# Editing a nanobody against a PC4 domain protein

The target is the transcriptional coactivator p15 (PC4) C-terminal domain-containing protein from Desulfobacca acetoxidans.

Target sequence: MVKDHDIQVGEVVKSARQTLRFSLRIFKGTKFIDIRTFSPLTEGGEPKPTAKGVSVPPHLWPEFRKVLARVDKALCEQKWLDEEDLCGDEG

Starting nanobody, numbered sequentially along the chain: QVQLQESGGGLVQAGGSLRLSCAASGQTSSTFAMGWFRQAPGKEREFVALILFIPGGTYYADSVQGRFTISRDNAETTVYLQMNSLKPEDTAVYYCAALDDDEDNPDDFYIYWGQGTQVTVSS

Predicted starting complex, target first:
Amino acid sequence: MVKDHDIQVGEVVKSARQTLRFSLRIFKGTKFIDIRTFSPLTEGGEPKPTAKGVSVPPHLWPEFRKVLARVDKALCEQKWLDEEDLCGDEG
Amino acid sequence: QVQLQESGGGLVQAGGSLRLSCAASGQTSSTFAMGWFRQAPGKEREFVALILFIPGGTYYADSVQGRFTISRDNAETTVYLQMNSLKPEDTAVYYCAALDDDEDNPDDFYIYWGQGTQVTVSS
């Protein structure tokens, strides 16, 4: 079986201490996309995973992306964001 | 509150093995990970290994990768650290840690520490 694997794809900064990390993981033979808050456990330490996150099976990722695109639209309609690239005119 | 009880430390020759255990008790329903840190004399406490309960995962310091294995007993909140190919540099007090979710602050967590167990690796 495939060995455990953890490919860090990217991070979004949440705060001075915490990031939201996107990873492609294999754990005990199961593949998933992990989206999770990472935080230092001790002052100055390397960030480690916290309980706050979601795991998405790879076969669901296409639908997940479609729903994220709808979040963009909703954010603009609610005026929570006002980014030109996100909230441009849509016919 | 979480109480941690460590065991398994001792004296071993370089190249040998030891298995540490840590049993968590008390209010463990919010514990989402457990792990091990170590502290050698004159040094700061350093990360050794962590096991994340959900979705799962094991994490190791580079210095122990391939030699140490963290595992847990699914029936109880007990974790183990199997330490193989021990080196004199592994000599330290090993501390168990339990990470608990903060139900009132979703971006926070608490760390509970054990009292430590001495591991001494003779050359």
């Amino acid at each position: 079986m495939v060995k455990d694997h953890d490919i860090q794809v990217g991070e979004v900064v949440k705060s001075a201490r915490q990031t939201l990390r996107f990873s492609l993981r294999i754990f005990k033979g199961t593949k998933f996309i992990d989206i999770r808050t990472f935080s230092p456990l001790t002052e100055g330490g390397e960030p480690k995973p916290t309980a706050k996150g979601v795991s998405v099976p790879p076969h669901l990722w296409p639908e997940f992306r479609k729903v994220l695109a709808r979040v963009d639209k909703a954010l603009c309609e609610q005026k929570w964001l006002d980014e030109e690239d996100l909230c441009g005119d849509e016919g | 509150q979480v109480q941690l009880q460590e065991s398994g430390g001792g004296l071993v020759q370089a190249g040998g093995s030891l298995r540490l255990s840590c049993a968590a008790s008390g209010q463990t329903s919010s514990t989402f990970a457990m792990g091990w840190f170590r502290q050698a004399p004159g040094k700061e406490r350093e990360f050794v290994a962590l096991i994340l309960f959900i979705p799962g995962g094991t994490y190791y310091a580079d210095s122990v990768q391939g030699r140490f294995t963290i595992s847990r007993d699914n029936a109880e909140t007990t974790v183990y650290l199997q330490m193989n190919s021990l080196k004199p540099e592994d000599t330290a007090v090993y501390y168990c840690a339990a990470l608990d979710d903060d139900e009132d602050n979703p971006d926070d967590f608490y760390i509970y520490w054990g009292q430590g167990t001495q591991v001494t690796v003779s050359s």

Every structure and every effect on binding here is computed, not measured.

Step 1. L52M and D101F change the binder's CDR2 and CDR3, where Leu52 rests on target Pro49 and Asp101 forms a salt bridge with target Lys52. How do they affect the bound state of our first reference, the starting design? Prediction: it is strongly destabilised. No reliable pose emerges. Phenylalanine cannot pair with lysine's charge, and methionine may fit the proline less well, but either edit could be responsible.

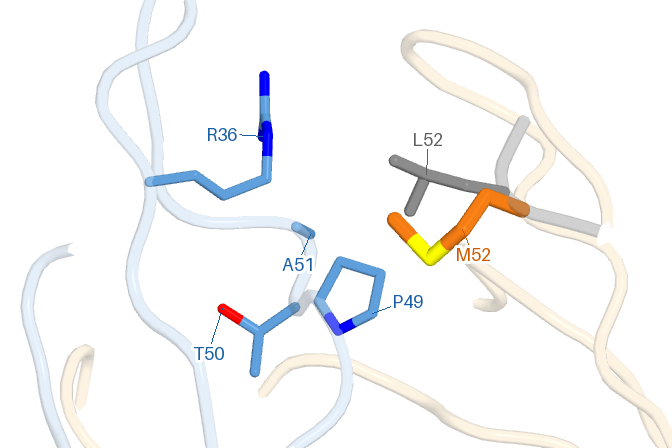
L52M near target Arg36, Pro49, Thr50 and Ala51, with the old side chain gray, the new one orange and target residues blue. The close-ups each come from a single predicted structure, whose polar contacts are dashed; the text follows the consensus of the predictions, so the two can differ.

Step 2. I54D replaces a CDR2 isoleucine that only grazes target Arg36. Does the variant hold onto the target as well as before? Prediction: yes, and even better, so it becomes the reference. Asp54 also just grazes Arg36, so direct contacts don't explain the gain. A negative charge may simply suit the neighbourhood of an arginine.

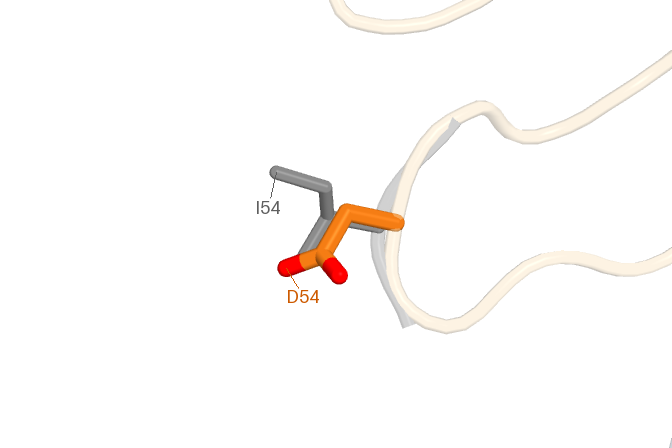
I54D, with no target residue close enough to draw.

Step 3. F109K swaps out a CDR3 ring that lies against target Ser39, Leu41 and Thr50. Which way does the predicted affinity move? Prediction: sharply downward. Lys109 finds no lasting contact, and binder Asp107 loses its backbone hydrogen bond to target Gln18. Binder Leu52, Pro55 and Tyr59 gain contacts with target Arg36, Ser55 and Arg25 respectively, without making up the loss. A flexible, charged chain is probably a poor cover for Leu41.

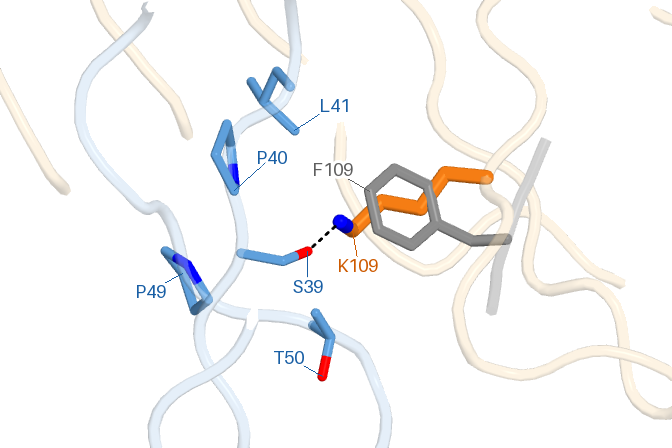
F109K beside target Ser39, Pro40, Leu41, Pro49 and Thr50.

Step 4. P55Y alters the CDR2 proline that sits against the target's Phe32 and Arg36. Were the binder to carry it, how would it fare? Prediction: likely far worse than the reference. The variant has no dependable placement on the target. Proline is compact and restrains the backbone, so tyrosine may both crowd the site and loosen the loop.

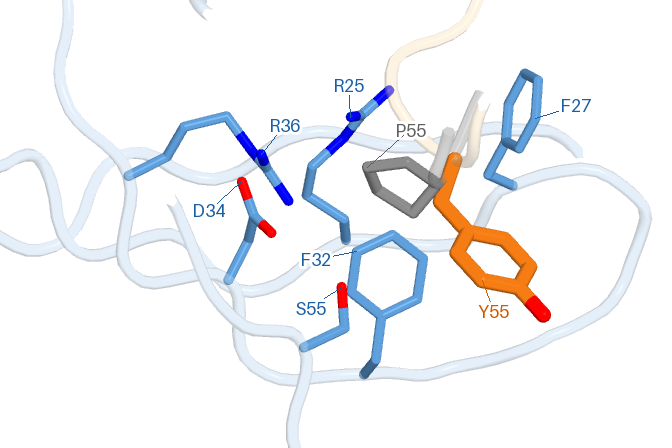
P55Y among target Arg25, Phe27, Phe32, Asp34, Arg36 and Ser55.

Step 5. E103D and F109H both fall in CDR3. Glu103 has no steady partner, while Phe109 covers target Ser39, Leu41 and Thr50. Does the variant retain less affinity than the reference? Prediction: yes, it retains less. Asp103 stays unengaged. His109 touches Leu41 and hydrogen-bonds to its backbone, but gives up Ser39 and Thr50. Binder Phe47 gains contact with Leu41 as Ile111 loses it. The drop is milder than with lysine, perhaps because histidine keeps a ring here, though E103D may also matter.

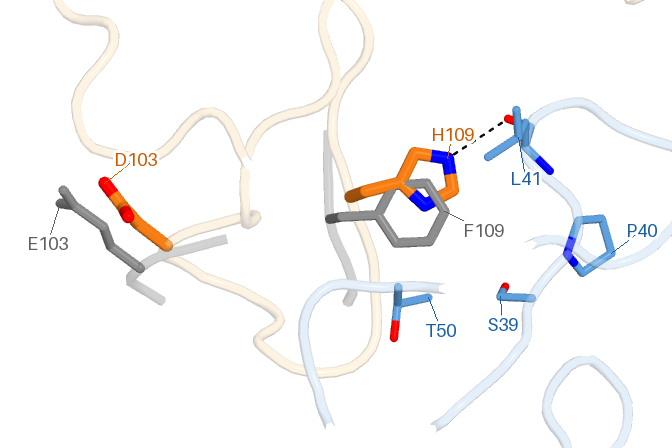
F109H and E103D, with target Ser39, Pro40, Leu41 and Thr50.

Step 6. G56Y adds a side chain to a CDR2 glycine whose backbone hydrogen-bonds to target Arg25. What is the effect on modelled affinity? Prediction: it decreases steeply. No convincing complex forms. Glycine allows backbone angles that other residues resist, and the loop may need that freedom, or just the space, to reach Arg25.

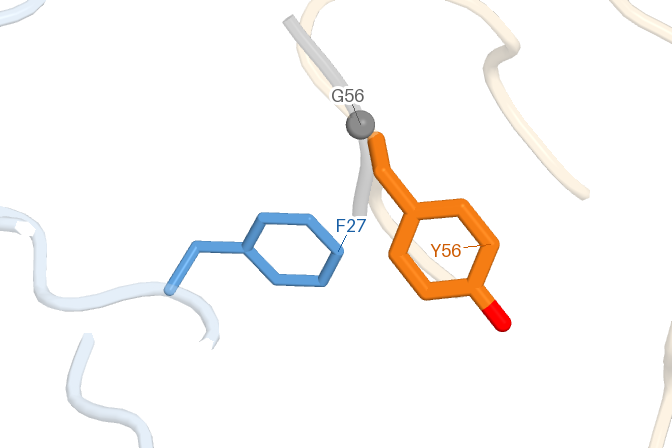
G56Y next to target Phe27.

Step 7. Y59R replaces the CDR2 tyrosine lying on target Pro49. How would you characterise its impact on the bound state? Prediction: the bound state is heavily destabilised. The pose becomes uncertain. Aromatic faces pair well with proline rings, and arginine probably cannot reproduce that fit.

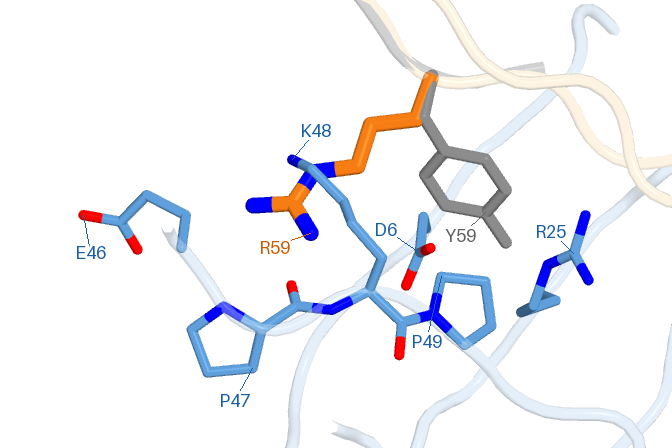
Y59R laid onto the earlier pose, with target Asp6, Arg25, Glu46, Pro47, Lys48 and Pro49.

Step 8. G57R changes a CDR2 glycine that brushes target Arg25 and Phe27, and L99N changes a CDR3 leucine in contact with target Leu41. Does this variant hold on as well as the reference? Prediction: no, far less well. It settles into no clear pose. Arginine brings bulk and like charge toward Arg25, while asparagine makes a hydrophobic contact polar, and either could do the damage.

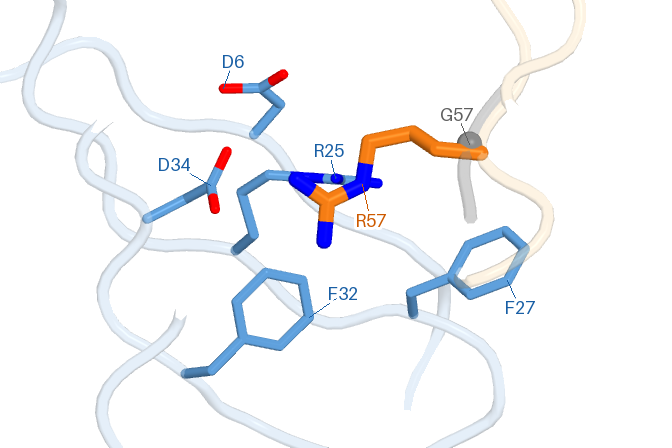
G57R laid onto the earlier pose, with target Asp6, Arg25, Phe27, Phe32 and Asp34.

Step 9. F32I replaces the binder's CDR1 ring on target Thr50 and Ala51, while D101R reverses the charge that pairs with target Lys52. In which direction does the computed affinity go? Prediction: a long way down. There is no trustworthy pose to inspect. Arg101 could repel Lys52 and isoleucine lacks the flat ring, but this step cannot separate the two.

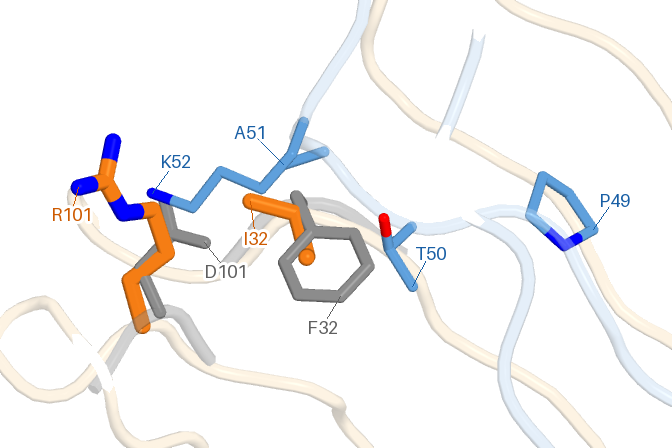
F32I and D101R laid onto the earlier pose, with target Pro49, Thr50, Ala51 and Lys52.

Step 10. F32V, on its own, shrinks that same binder residue over target Thr50 and Ala51. How would a binder carrying it compare? Prediction: likely much worse than the reference. This single edit is enough to leave the binding mode unresolved. Valine is hydrophobic too, so the ring's reach and shape seem to be what count.

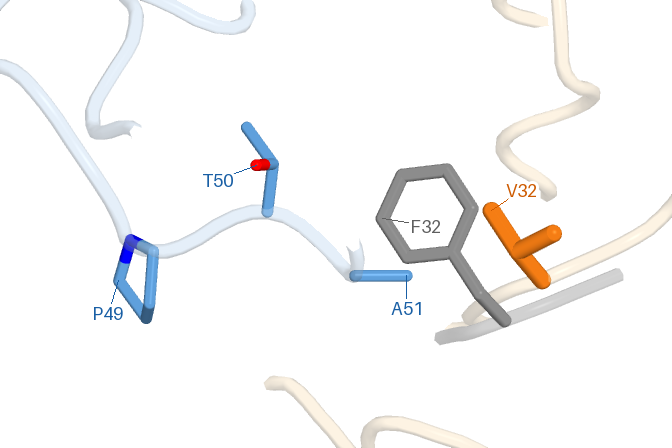
F32V facing target Pro49, Thr50 and Ala51.

Step 11. Y59L puts an aliphatic side chain where the binder's tyrosine meets target Pro49. Is less affinity retained than in the reference? Prediction: yes, much less. No credible pose is found. With neither leucine nor arginine standing in for tyrosine, the position probably needs an aromatic face.

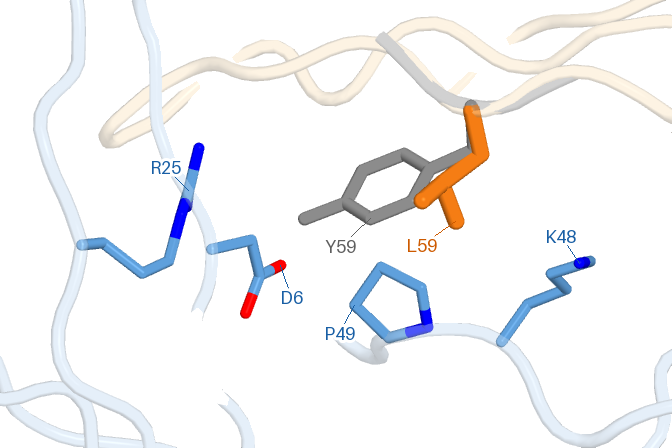
Y59L laid onto the earlier pose, with target Asp6, Arg25, Lys48 and Pro49.

Step 12. F32R charges the binder position over target Thr50 and Ala51, and D107T changes a CDR3 aspartate whose backbone hydrogen-bonds to target Gln18. What do they do to the expected affinity? Prediction: it falls greatly. The complex has no well-defined arrangement. Losing the ring could suffice, judging by F32V, so the threonine's share is unknown.

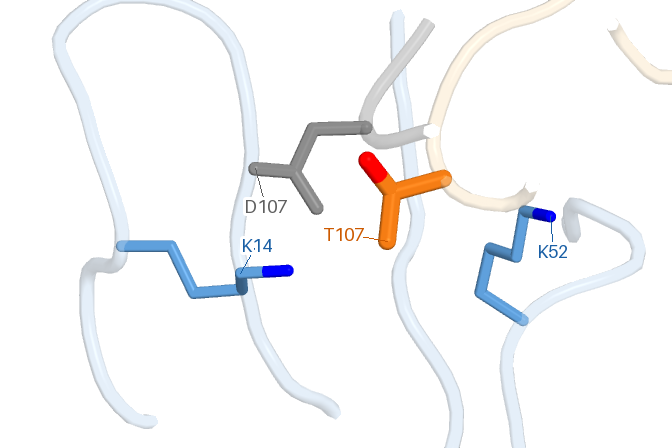
D107T laid onto the earlier pose, with target Lys14 and Lys52.

Step 13. S29D in CDR1 and D100T in CDR3 alter two residues with no stable target contact. What happens to the bound state? Prediction: it is essentially unaltered, and the reference stays. Neither new residue engages the target. Both positions appear tolerant, although opposing effects could be cancelling.

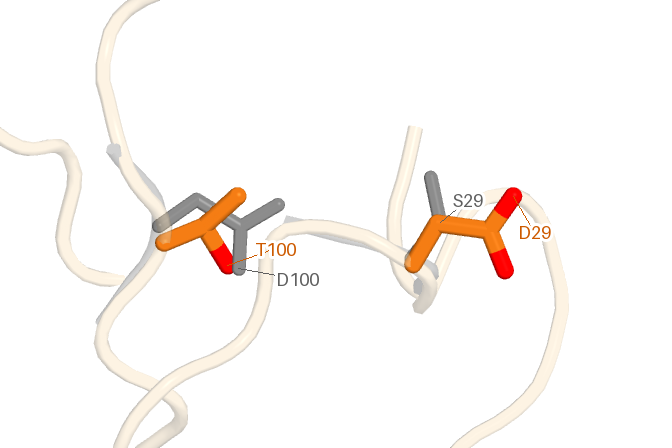
S29D and D100T, with no target residue near enough to draw.

Step 14. G57N changes the CDR2 glycine skimming target Arg25 and Phe27, and P106E replaces a CDR3 proline whose backbone hydrogen-bonds to target Lys52. Does the variant keep its hold? Prediction: no, it holds on much less well. Its position on the target is left in doubt. Glycine and proline both shape loops, so either edit might distort the binding surface.

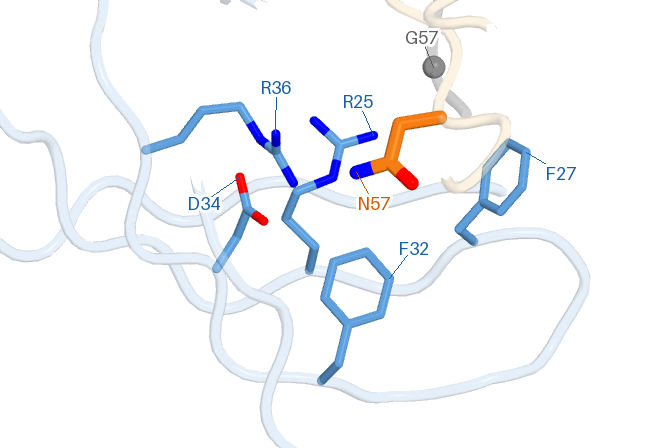
G57N near target Arg25, Phe27, Phe32, Asp34 and Arg36.

Step 15. F32Y adds a hydroxyl to the binder ring on target Thr50 and Ala51, and N105D changes a CDR3 residue with no lasting partner. Where does the predicted affinity move? Prediction: it stays about put, and the edits are not kept. Tyr32 preserves both contacts and Asp105 makes none, while binder Phe109 slips off target Ser39. Set beside valine, isoleucine and arginine, this suggests that position 32 wants an aromatic ring.

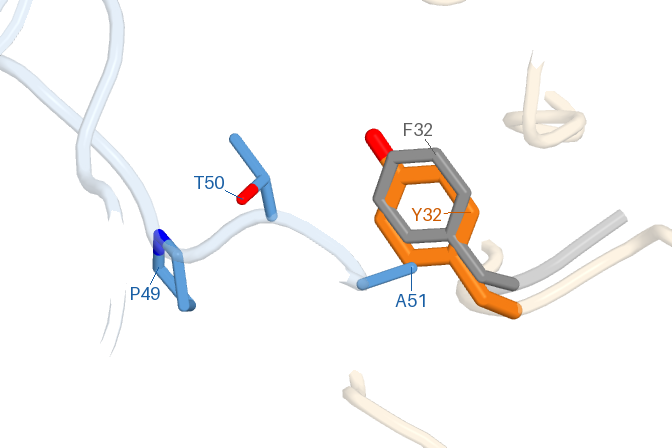
F32Y against target Pro49, Thr50 and Ala51.

Step 16. L50F enlarges a CDR2 leucine touching target Pro49, and D108G removes a CDR3 side chain with no steady contact. With both, how would the binder fare? Prediction: likely better than the reference, which this variant now replaces. Phe50 spans target Leu41, Lys48 and Pro49, binder Tyr59 also reaches Lys48, and Gly108 lightly brushes target Lys52. Broader packing is an appealing explanation, but glycine may also relax CDR3, and neither edit is tested alone.

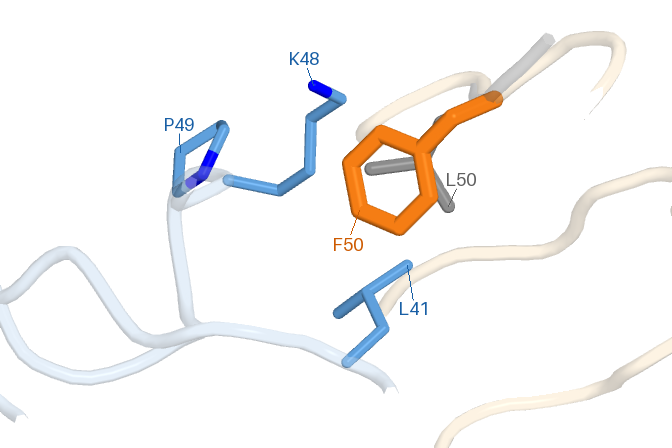
L50F with target Leu41, Lys48 and Pro49.

Step 17. G56I changes the binder glycine whose backbone bonds to target Arg25. D107K changes an aspartate that, in this reference, makes a salt bridge to target Lys14 and a backbone hydrogen bond to Gln18. Does the variant retain less affinity? Prediction: yes, far less. Ile56 touches target Phe27 but loses Arg25, while Lys107 keeps the Gln18 bond and loses the salt bridge. Both the lost glycine and the reversed charge are plausible causes.

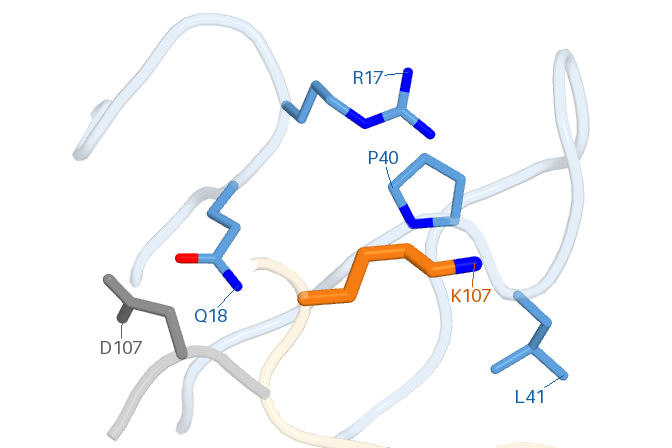
D107K, with the old binder laid onto the new pose, near target Arg17, Gln18, Pro40 and Leu41.

Step 18. P106T and F109T put threonines into CDR3, where Pro106 now only skims target Lys52 and Phe109 lies on target Ser39, Leu41 and Thr50. How does the modelled affinity respond? Prediction: it decreases markedly. Thr106 makes a backbone hydrogen bond to Lys52, but Thr109 has no firm contact. Binder Ile111 and Trp113 also let go of target Leu41 and Thr42 respectively. Phe109 may help seat its neighbours, though P106T could contribute to the loss.

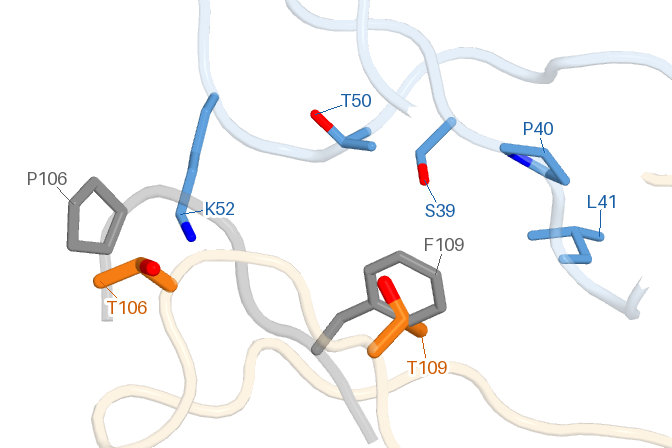
F109T and P106T, with target Ser39, Pro40, Leu41, Thr50 and Lys52.

Step 19. F50L restores the binder's original leucine where phenylalanine spans target Leu41, Lys48 and Pro49, and F109D puts an acid in place of the ring on Ser39, Leu41 and Thr50. What is the impact on the bound state? Prediction: it is severely destabilised. No reliable pose remains. Earlier references dock with Leu50, so a charge beside hydrophobic Leu41 is the likelier cause, though both edits remove packing there.

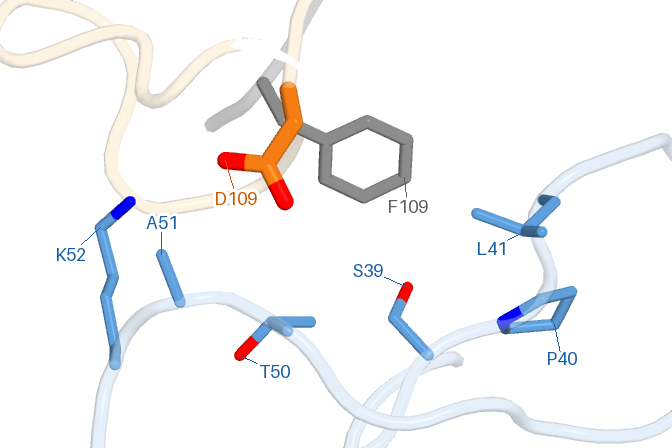
F109D beside target Ser39, Pro40, Leu41, Thr50, Ala51 and Lys52.

The best design is the reference from step 16, carrying L50F, I54D and D108G. It is predicted to bind far better than the start, with moderate confidence in the modelled interface.

Final sequence: QVQLQESGGGLVQAGGSLRLSCAASGQTSSTFAMGWFRQAPGKEREFVAFILFDPGGTYYADSVQGRFTISRDNAETTVYLQMNSLKPEDTAVYYCAALDDDEDNPDGFYIYWGQGTQVTVSS

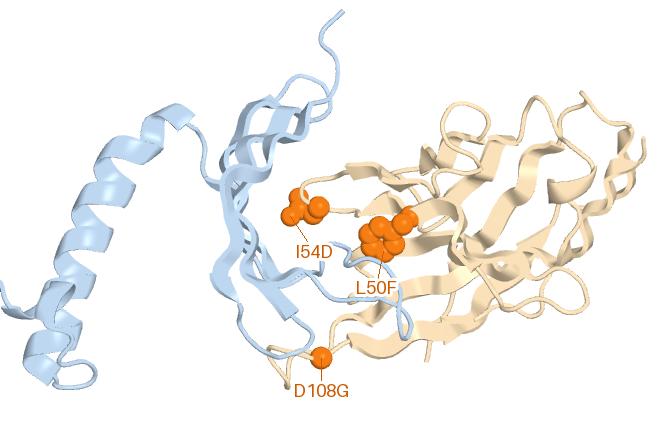
The final complex, with the target pale blue, the binder pale orange and side chains that differ from the start as orange spheres.

So what does this target want? The predictions favor aromatic and hydrophobic cover for its loop residues from Ser39 to Ala51. On the binder, that means phenylalanine at 109, phenylalanine or tyrosine at 32, and tyrosine at 59. Phe50, introduced together with Gly108, extends the cover. Leu52, Leu99 and Ile111 add to it, as do framework Phe37, Phe47 and Trp113, though none of these is tested alone.

By the target's Arg25, Phe32 and Arg36, the predictions favor keeping binder Pro55 and Gly56, and probably Gly57, with aspartate at 54. Binder Asp101 and Asp107 supply negative charge for target Lys52 and Lys14, while the backbones of binder Asp102 and Asn105 also bond to Lys52.

The edits predicted to be worth avoiding are those that trade the key rings for small, aliphatic or charged side chains, or add bulk at positions 55 to 57. Positive charge at 101 or 107 also looks unwise, although that evidence comes only from paired edits.